The target, a PRC-barrel domain-containing protein from a Bacillota bacterium: MWLDRDRTLILDRNRDTWQLPLVDCSGDYVGQVVGQIVEPKACMVRYFLVYDPESERRFPLPSDLVVQIGDEIHCQISPQQIARLPEYKQQLEREHEILIYQIIDRIPYWEESLQP

The starting design, a 93-residue minibinder: GKRRQTGPFGSGSMSFLLYDSDGNYIELDIEKDGDNATVEVIMSNIPLSVDVKDNKLTVTYEVDGKIITKSTDIEVKNHQTILYEIIRLLLQQ

Modelled complex:
Amino acid sequence: MWLDRDRTLILDRNRDTWQLPLVDCSGDYVGQVVGQIVEPKACMVRYFLVYDPESERRFPLPSDLVVQIGDEIHCQISPQQIARLPEYKQQLEREHEILIYQIIDRIPYWEESLQP
Amino acid sequence: GKRRQTGPFGSGSMSFLLYDSDGNYIELDIEKDGDNATVEVIMSNIPLSVDVKDNKLTVTYEVDGKIITKSTDIEVKNHQTILYEIIRLLLQQ
């Protein structure tokens, strides 16, 4: 899924995730990608910024949840987890990232050593 | 579920937020129009400008009162290509 040489999240560095639909674990529409939150020193996208037009919310979705990127981004996340994700306003503090990773039941990326 | 059409963000722009662990941040909009691109700095905790012209990407920023300018040749392919080069120039000595 990730390109280690280029340190980008897309499968092909020529692939643009601009406005791709994002779907949950059941394949149901969640929103669309409107941005990325990037850790420059790691050269990694840590979150997609997802806009849900129904709720008019913009929220950060951890890139760790991505299973496949094609005509849409398929993520291993449930509607119940999505509903609990905080709305993105400005900055993403570590305290907020801890809460997000608790919601998705994943080892945080900053605690995963270089063992994927 | 039915596939939804693209939302109100149907422009050629994509947003990128660059964070580090020290709380520094830079928010960019990168707009691509064919072989041309425009980078807008939406918010930054440092003075920063990015210019893309004639297959050259130039970053100008200020740190500790010192103005730094760096450039690289670039082929405008997609938003990610531009973002990658911006990051590379910002992290370069």

The site centred on a target strand, Val34 to Val38, which paired with the binder's first strand through backbone hydrogen bonds. The binder's helix reached the target's Arg13 to Trp18 loop at one end and its Pro40 and Lys41 at the other. No measurements enter this account; all structures and outcomes were computed. Each design was compared with the template, the best design up to that point.

## Design 1: L17M+L91A

Upon L17M+L91A, the complex was predicted to form about as readily. Binder Met17 kept leucine's backbone bonds and its packing against target Ile37. Position 91 traded target Lys41 for target Leu3 as the pose shifted, while binder Tyr19 and Asp20 reached target Tyr109 and Lys41, perhaps compensating.

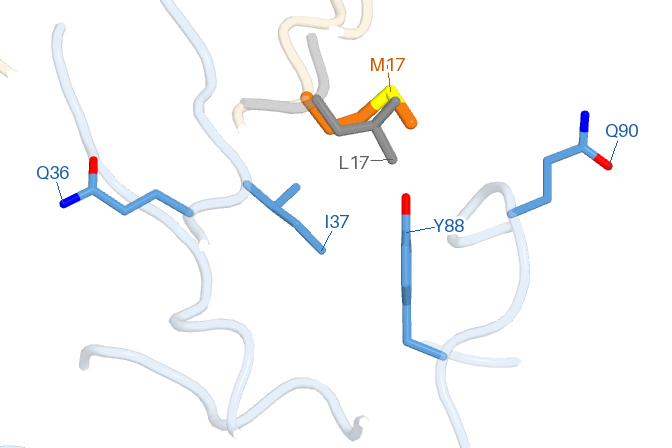
L17M near target Gln36 and Ile37, with the old side chain gray, the new one orange and target residues blue. Dashes in these pictures mark polar contacts in a single prediction; only those that persist from model to model count as bonds in the text.

## Design 2: Q80Y

Q80Y was expected to lower affinity sharply. Gln80, in the binder's helix, had hydrogen-bonded to target Gln36. The variant could not be placed reliably, so it is only an inference that the ring was too bulky here.

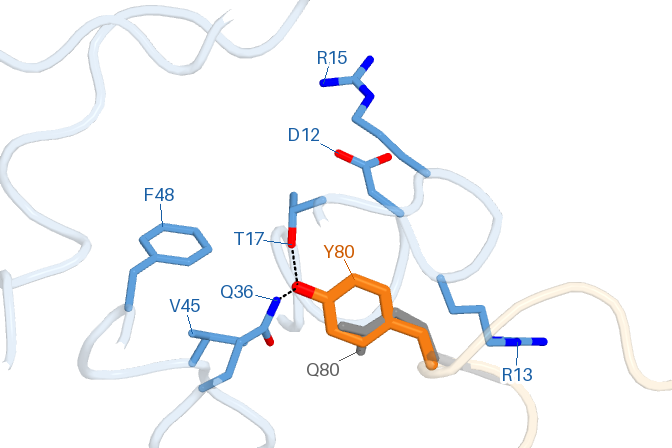
Q80Y among target Arg13, Thr17 and Gln36.

## Design 3: F16L+L18Y

Carrying F16L+L18Y, the binder was predicted to bind less readily. On its first strand, position 16 switched from target Gln36 to Val38, while position 18 lost target Val38 and kept Pro40. Binder Asn78 also lost a hydrogen bond to target Asn14. Either mutation could have disturbed the fit.

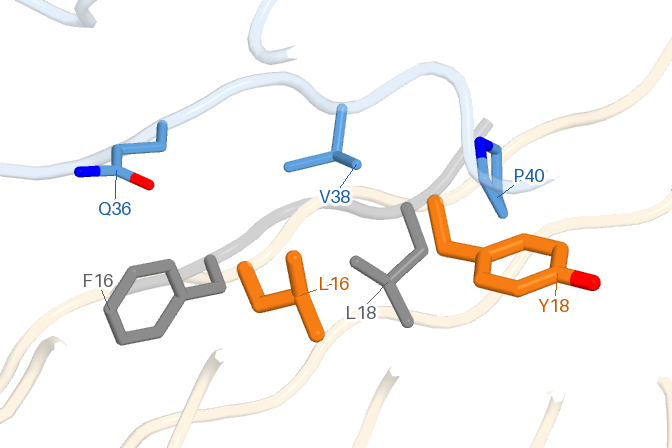
F16L+L18Y beside target Gln36, Val38 and Pro40.

## Design 4: L83Q

After L83Q, the modelled complex formed as readily as before. Leu83 of the binder's helix had only grazed target Gln36 and Val38. Glutamine hydrogen-bonded to that Gln36, and nearby binder residues engaged target Arg13, yet these additions brought no evident benefit.

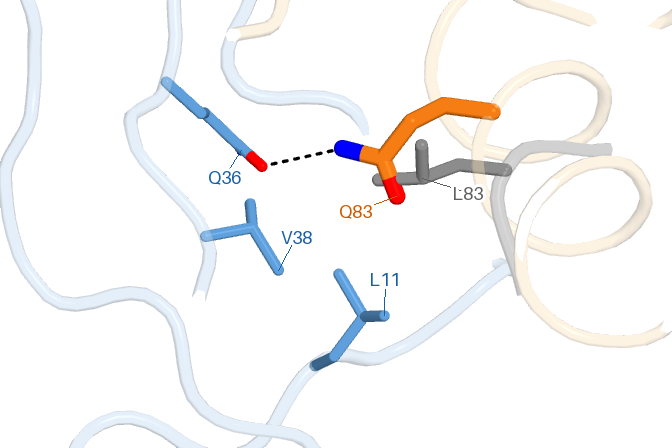
L83Q with target Leu11, Gln36 and Val38.

## Design 5: H79R

H79R was expected to leave affinity intact. His79, early in the binder's helix, had hydrogen-bonded to target Asp16 and rested against target Trp18. Arginine kept both partners, forming a salt bridge with the aspartate, and apparently did the same job.

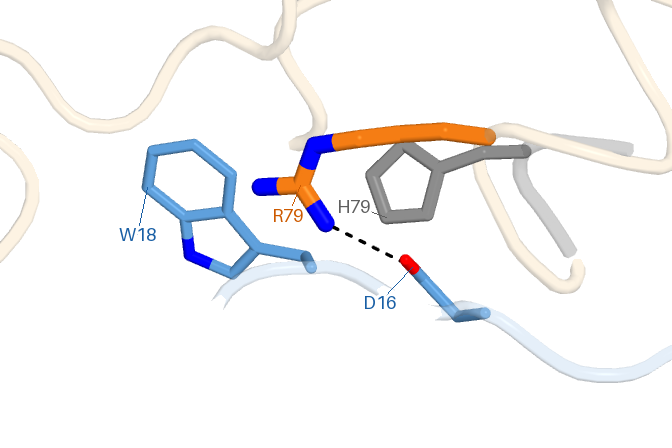
H79R beside target Asp16 and Trp18.

## Design 6: S13P+L83F

With S13P+L83F, predicted binding stayed about level. Binder Pro13 preserved serine's backbone hydrogen bond to target Trp18, and binder Gly12 added another. Binder Phe83 settled against target Val38 while binder Leu18 left it, possibly an even exchange of hydrophobic contacts.

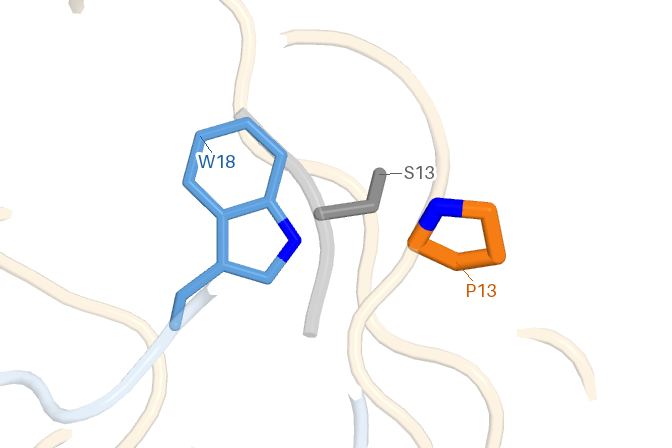
S13P next to target Trp18.

## Design 7: L83K

Upon L83K, the complex was predicted to form far less readily, and no dependable arrangement emerged. Since binder position 83 had accepted both polar glutamine and bulky phenylalanine, the likely problem was positive charge near hydrophobic target Val38.

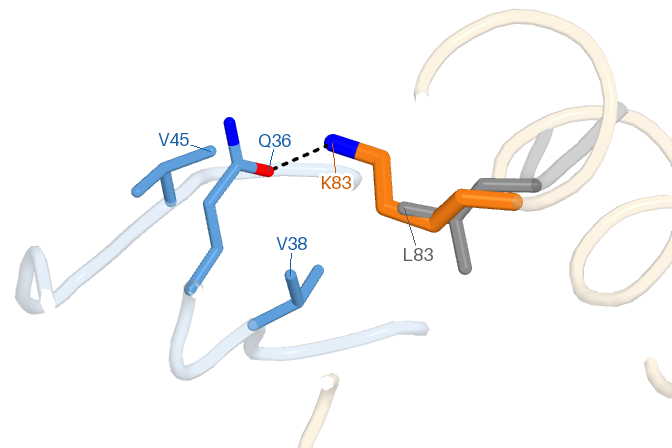
L83K near target Gln36, Val38 and Val45.

## Design 8: L18A+Y19S

L18A+Y19S was expected to lower affinity. Binder Ala18 still touched target Pro40 but no longer Val38, and binder Asn78 lost its bond to target Asn14. Binder Ser19 retained the backbone pairing with target Val38, suggesting that side chains mattered here too, though neither mutation was tested alone.

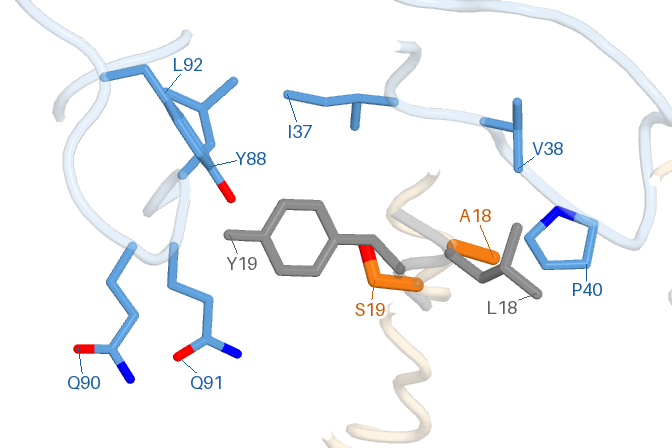
L18A+Y19S with target Ile37, Val38, Pro40 and Leu92.

## Design 9: M14V

Bearing M14V, the binder was modelled as binding less readily. Its Met14 had stretched from the first strand across target Thr17, Trp18, Gly35 and Gln36. Valine kept only the tryptophan, probably because a short, branched side chain could not span both loop and strand.

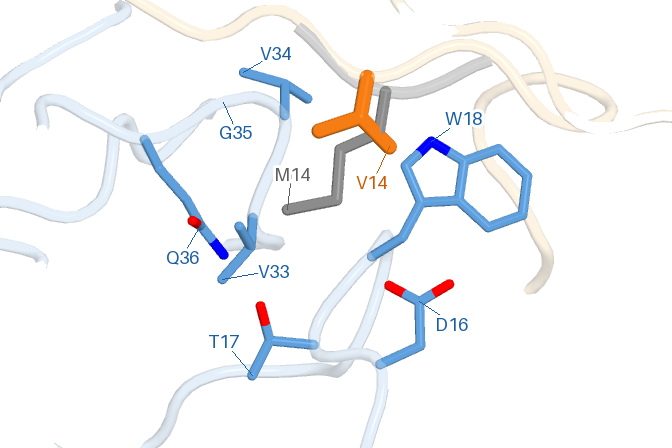
M14V among target Thr17, Trp18, Gly35 and Gln36.

## Design 10: Q80E

Upon Q80E, the computed complex formed more readily. Binder Glu80 kept glutamine's hydrogen bond to target Gln36, added bonds to the backbone and side chain of target Thr17, and packed against both residues and target Asp16. Similar in size to glutamine but a stronger acceptor, glutamate plausibly suited these hydrogen-bond donors better. This design became the template.

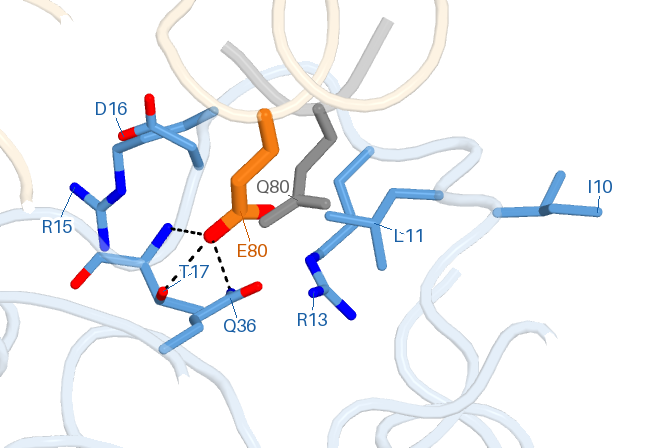
Q80E with target Asp16, Thr17 and Gln36.

## Design 11: T81I

T81I was expected to leave affinity essentially unchanged. Thr81 of the binder's helix had lacked a stable partner, whereas isoleucine lay against target Arg13. Binder Lys77 and Asn78 also gained hydrogen bonds to that loop, without clear benefit, and the template kept threonine.

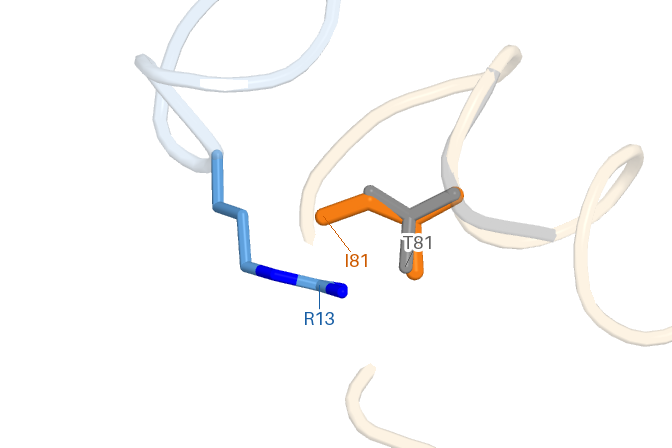
T81I beside target Arg13.

## Design 12: Y25E

With Y25E, the binder was predicted to bind far less readily and had no reliable placement. Tyr25, on its second strand, had merely brushed target Gln91, so the contacts did not explain the loss. The ring may have supported the binder's own fold.

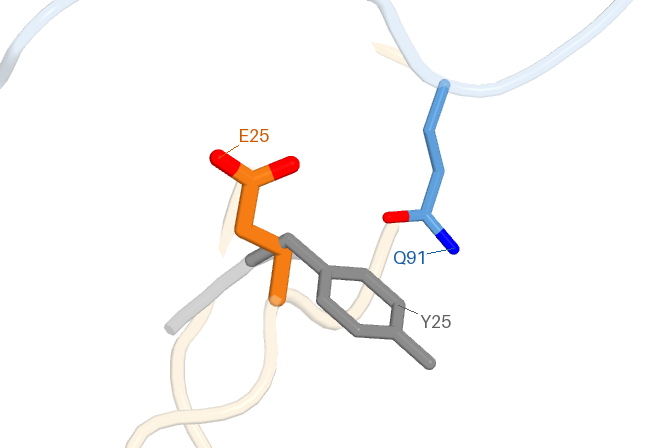
Y25E near target Gln91, with the variant laid onto the template's pose.

## Design 13: Y19R+T81I

After Y19R+T81I, the modelled complex formed more readily. Binder Arg19 gave up tyrosine's packing against target Ile37 but kept the bonds to target Val38 and Tyr109. It added a salt bridge with target Glu97 and a hydrogen bond to the backbone of target Leu92. Binder Ile81 again met target Arg13, while binder Glu80 stopped packing against target Gln36.

Because T81I alone had been neutral, the gain probably came from arginine, whose long side chain can present positive charge and several donors at once. Both mutations joined Q80E in the template.

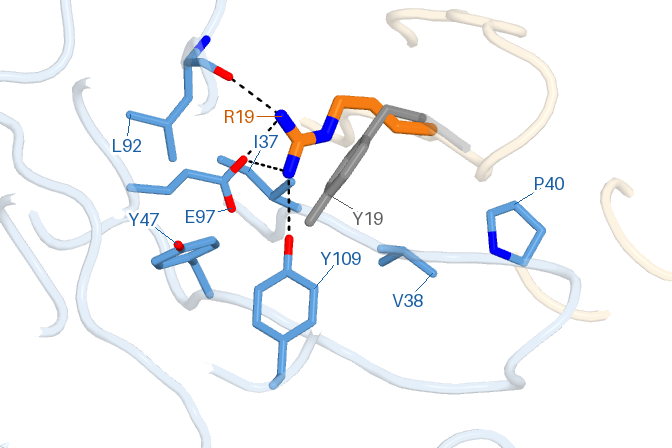
Y19R among target Val38, Leu92, Glu97 and Tyr109.

## Design 14: G7N+N36D

G7N+N36D was expected to leave affinity intact. In the binder's early loop, Asn7 gained contact with target Val34, and binder Pro8 and Phe9 reached target Tyr51 and Arg58. Binder position 36, on the third strand, still had no lasting partner. The extra packing brought no net advantage.

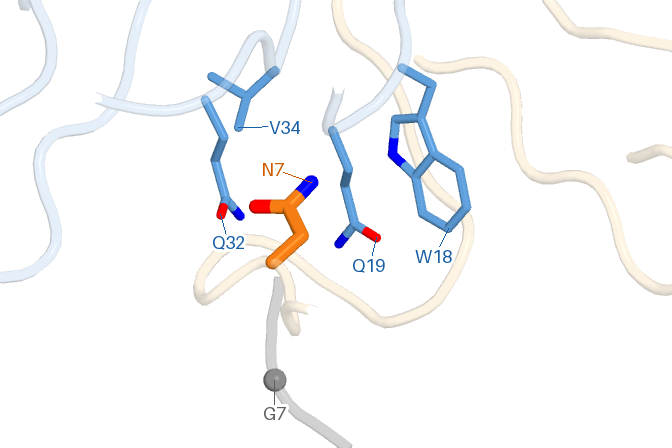
G7N near target Gln19 and Val34, with the old binder laid onto the new pose.

## Design 15: G10Q+F16T

Carrying G10Q+F16T, the binder was predicted to bind much less readily. Its loop residue Gln10 made only glancing contact with target Gln19. Binder Thr16 scarcely reached target Gln36, where phenylalanine had packed, and binder Met14 lost target Gly35 and Gln36. Removing the ring may have loosened this patch, although losing a flexible glycine could also have contributed.

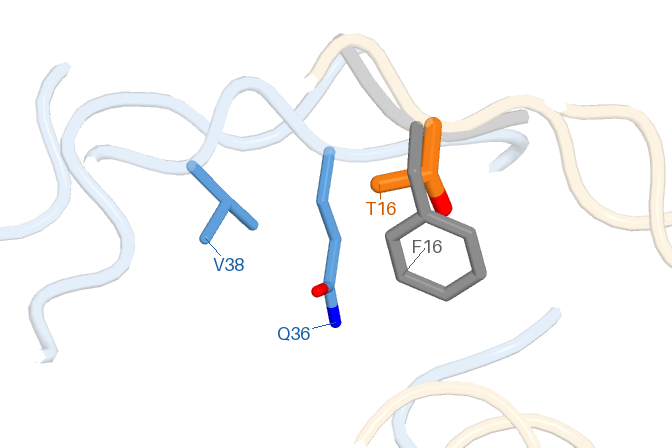
F16T beside target Gln36 and Val38.

## Design 16: S15V+R19H

Upon S15V+R19H, the computed complex formed less readily. Both binder positions kept their backbone pairing, and Val15 added contact with target Leu49. Binder His19, however, lost the links to target Leu92, Glu97 and Tyr109. Histidine, shorter than arginine and mostly neutral, was the likelier cause, though it was not tested alone.

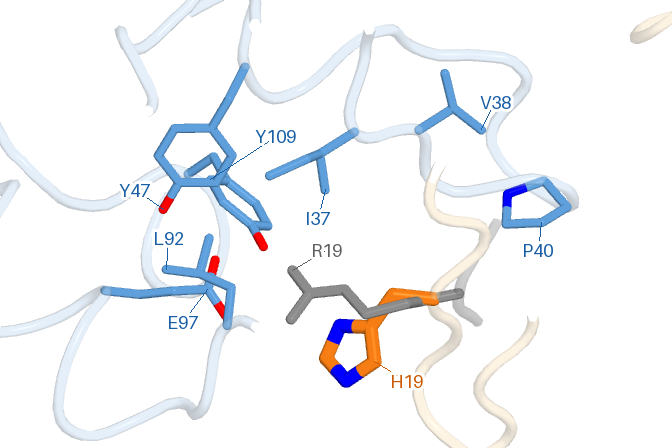
R19H with target Leu92, Glu97 and Tyr109.

## Design 17: F9H+H79L

F9H+H79L was expected to reduce affinity. In the binder's loop, His9 lost phenylalanine's packing against target Val34 and Tyr51 and its backbone bond to target Gln19. Binder Leu79 stayed against target Asp16 and Trp18, but its side chain could not hydrogen-bond to the aspartate. Either loss could have been responsible.

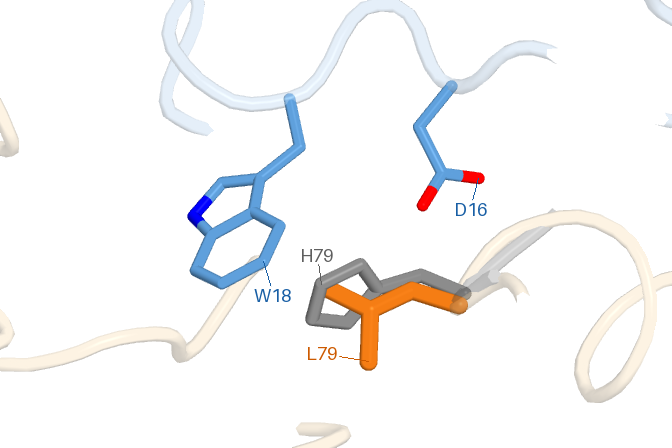
H79L next to target Asp16 and Trp18.

## What the target wanted

The best design was design 13, carrying Q80E+Y19R+T81I, with a confidently modelled interface and far better predicted binding than the start.

Its sequence: GKRRQTGPFGSGSMSFLLRDSDGNYIELDIEKDGDNATVEVIMSNIPLSVDVKDNKLTVTYEVDGKIITKSTDIEVKNHEIILYEIIRLLLQQ

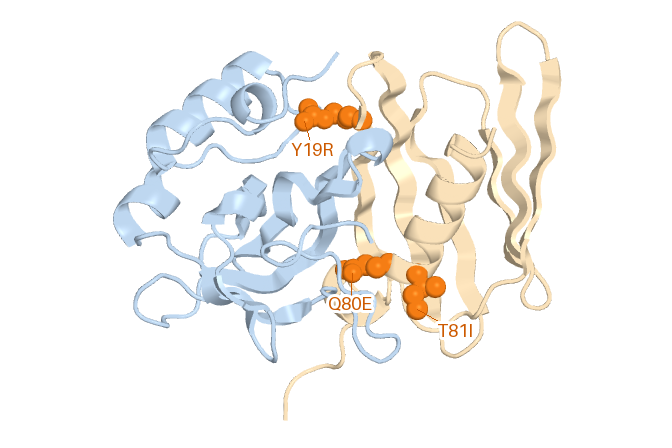
The final complex, with the target pale blue, the binder pale orange and side chains that differ from the start as orange spheres.

The predictions favored a binder strand paired with the target through positions 15, 17 and 19, supported by a long hydrophobic side chain at 14. They also favored keeping binder Phe9, Phe16 and Leu18, although that evidence came only from paired mutations.

The predicted gains accompanied well-placed charges: glutamate at binder position 80, accepting hydrogen bonds from target Thr17 and Gln36, and arginine at 19, reaching target Glu97. Histidine or arginine at binder position 79 served target Asp16 about equally.

The predictions argued against valine at binder position 14, tyrosine at 80, lysine at 83 and glutamate in place of Tyr25. Extra contacts alone, such as those around target Arg13, were not enough to raise expected affinity.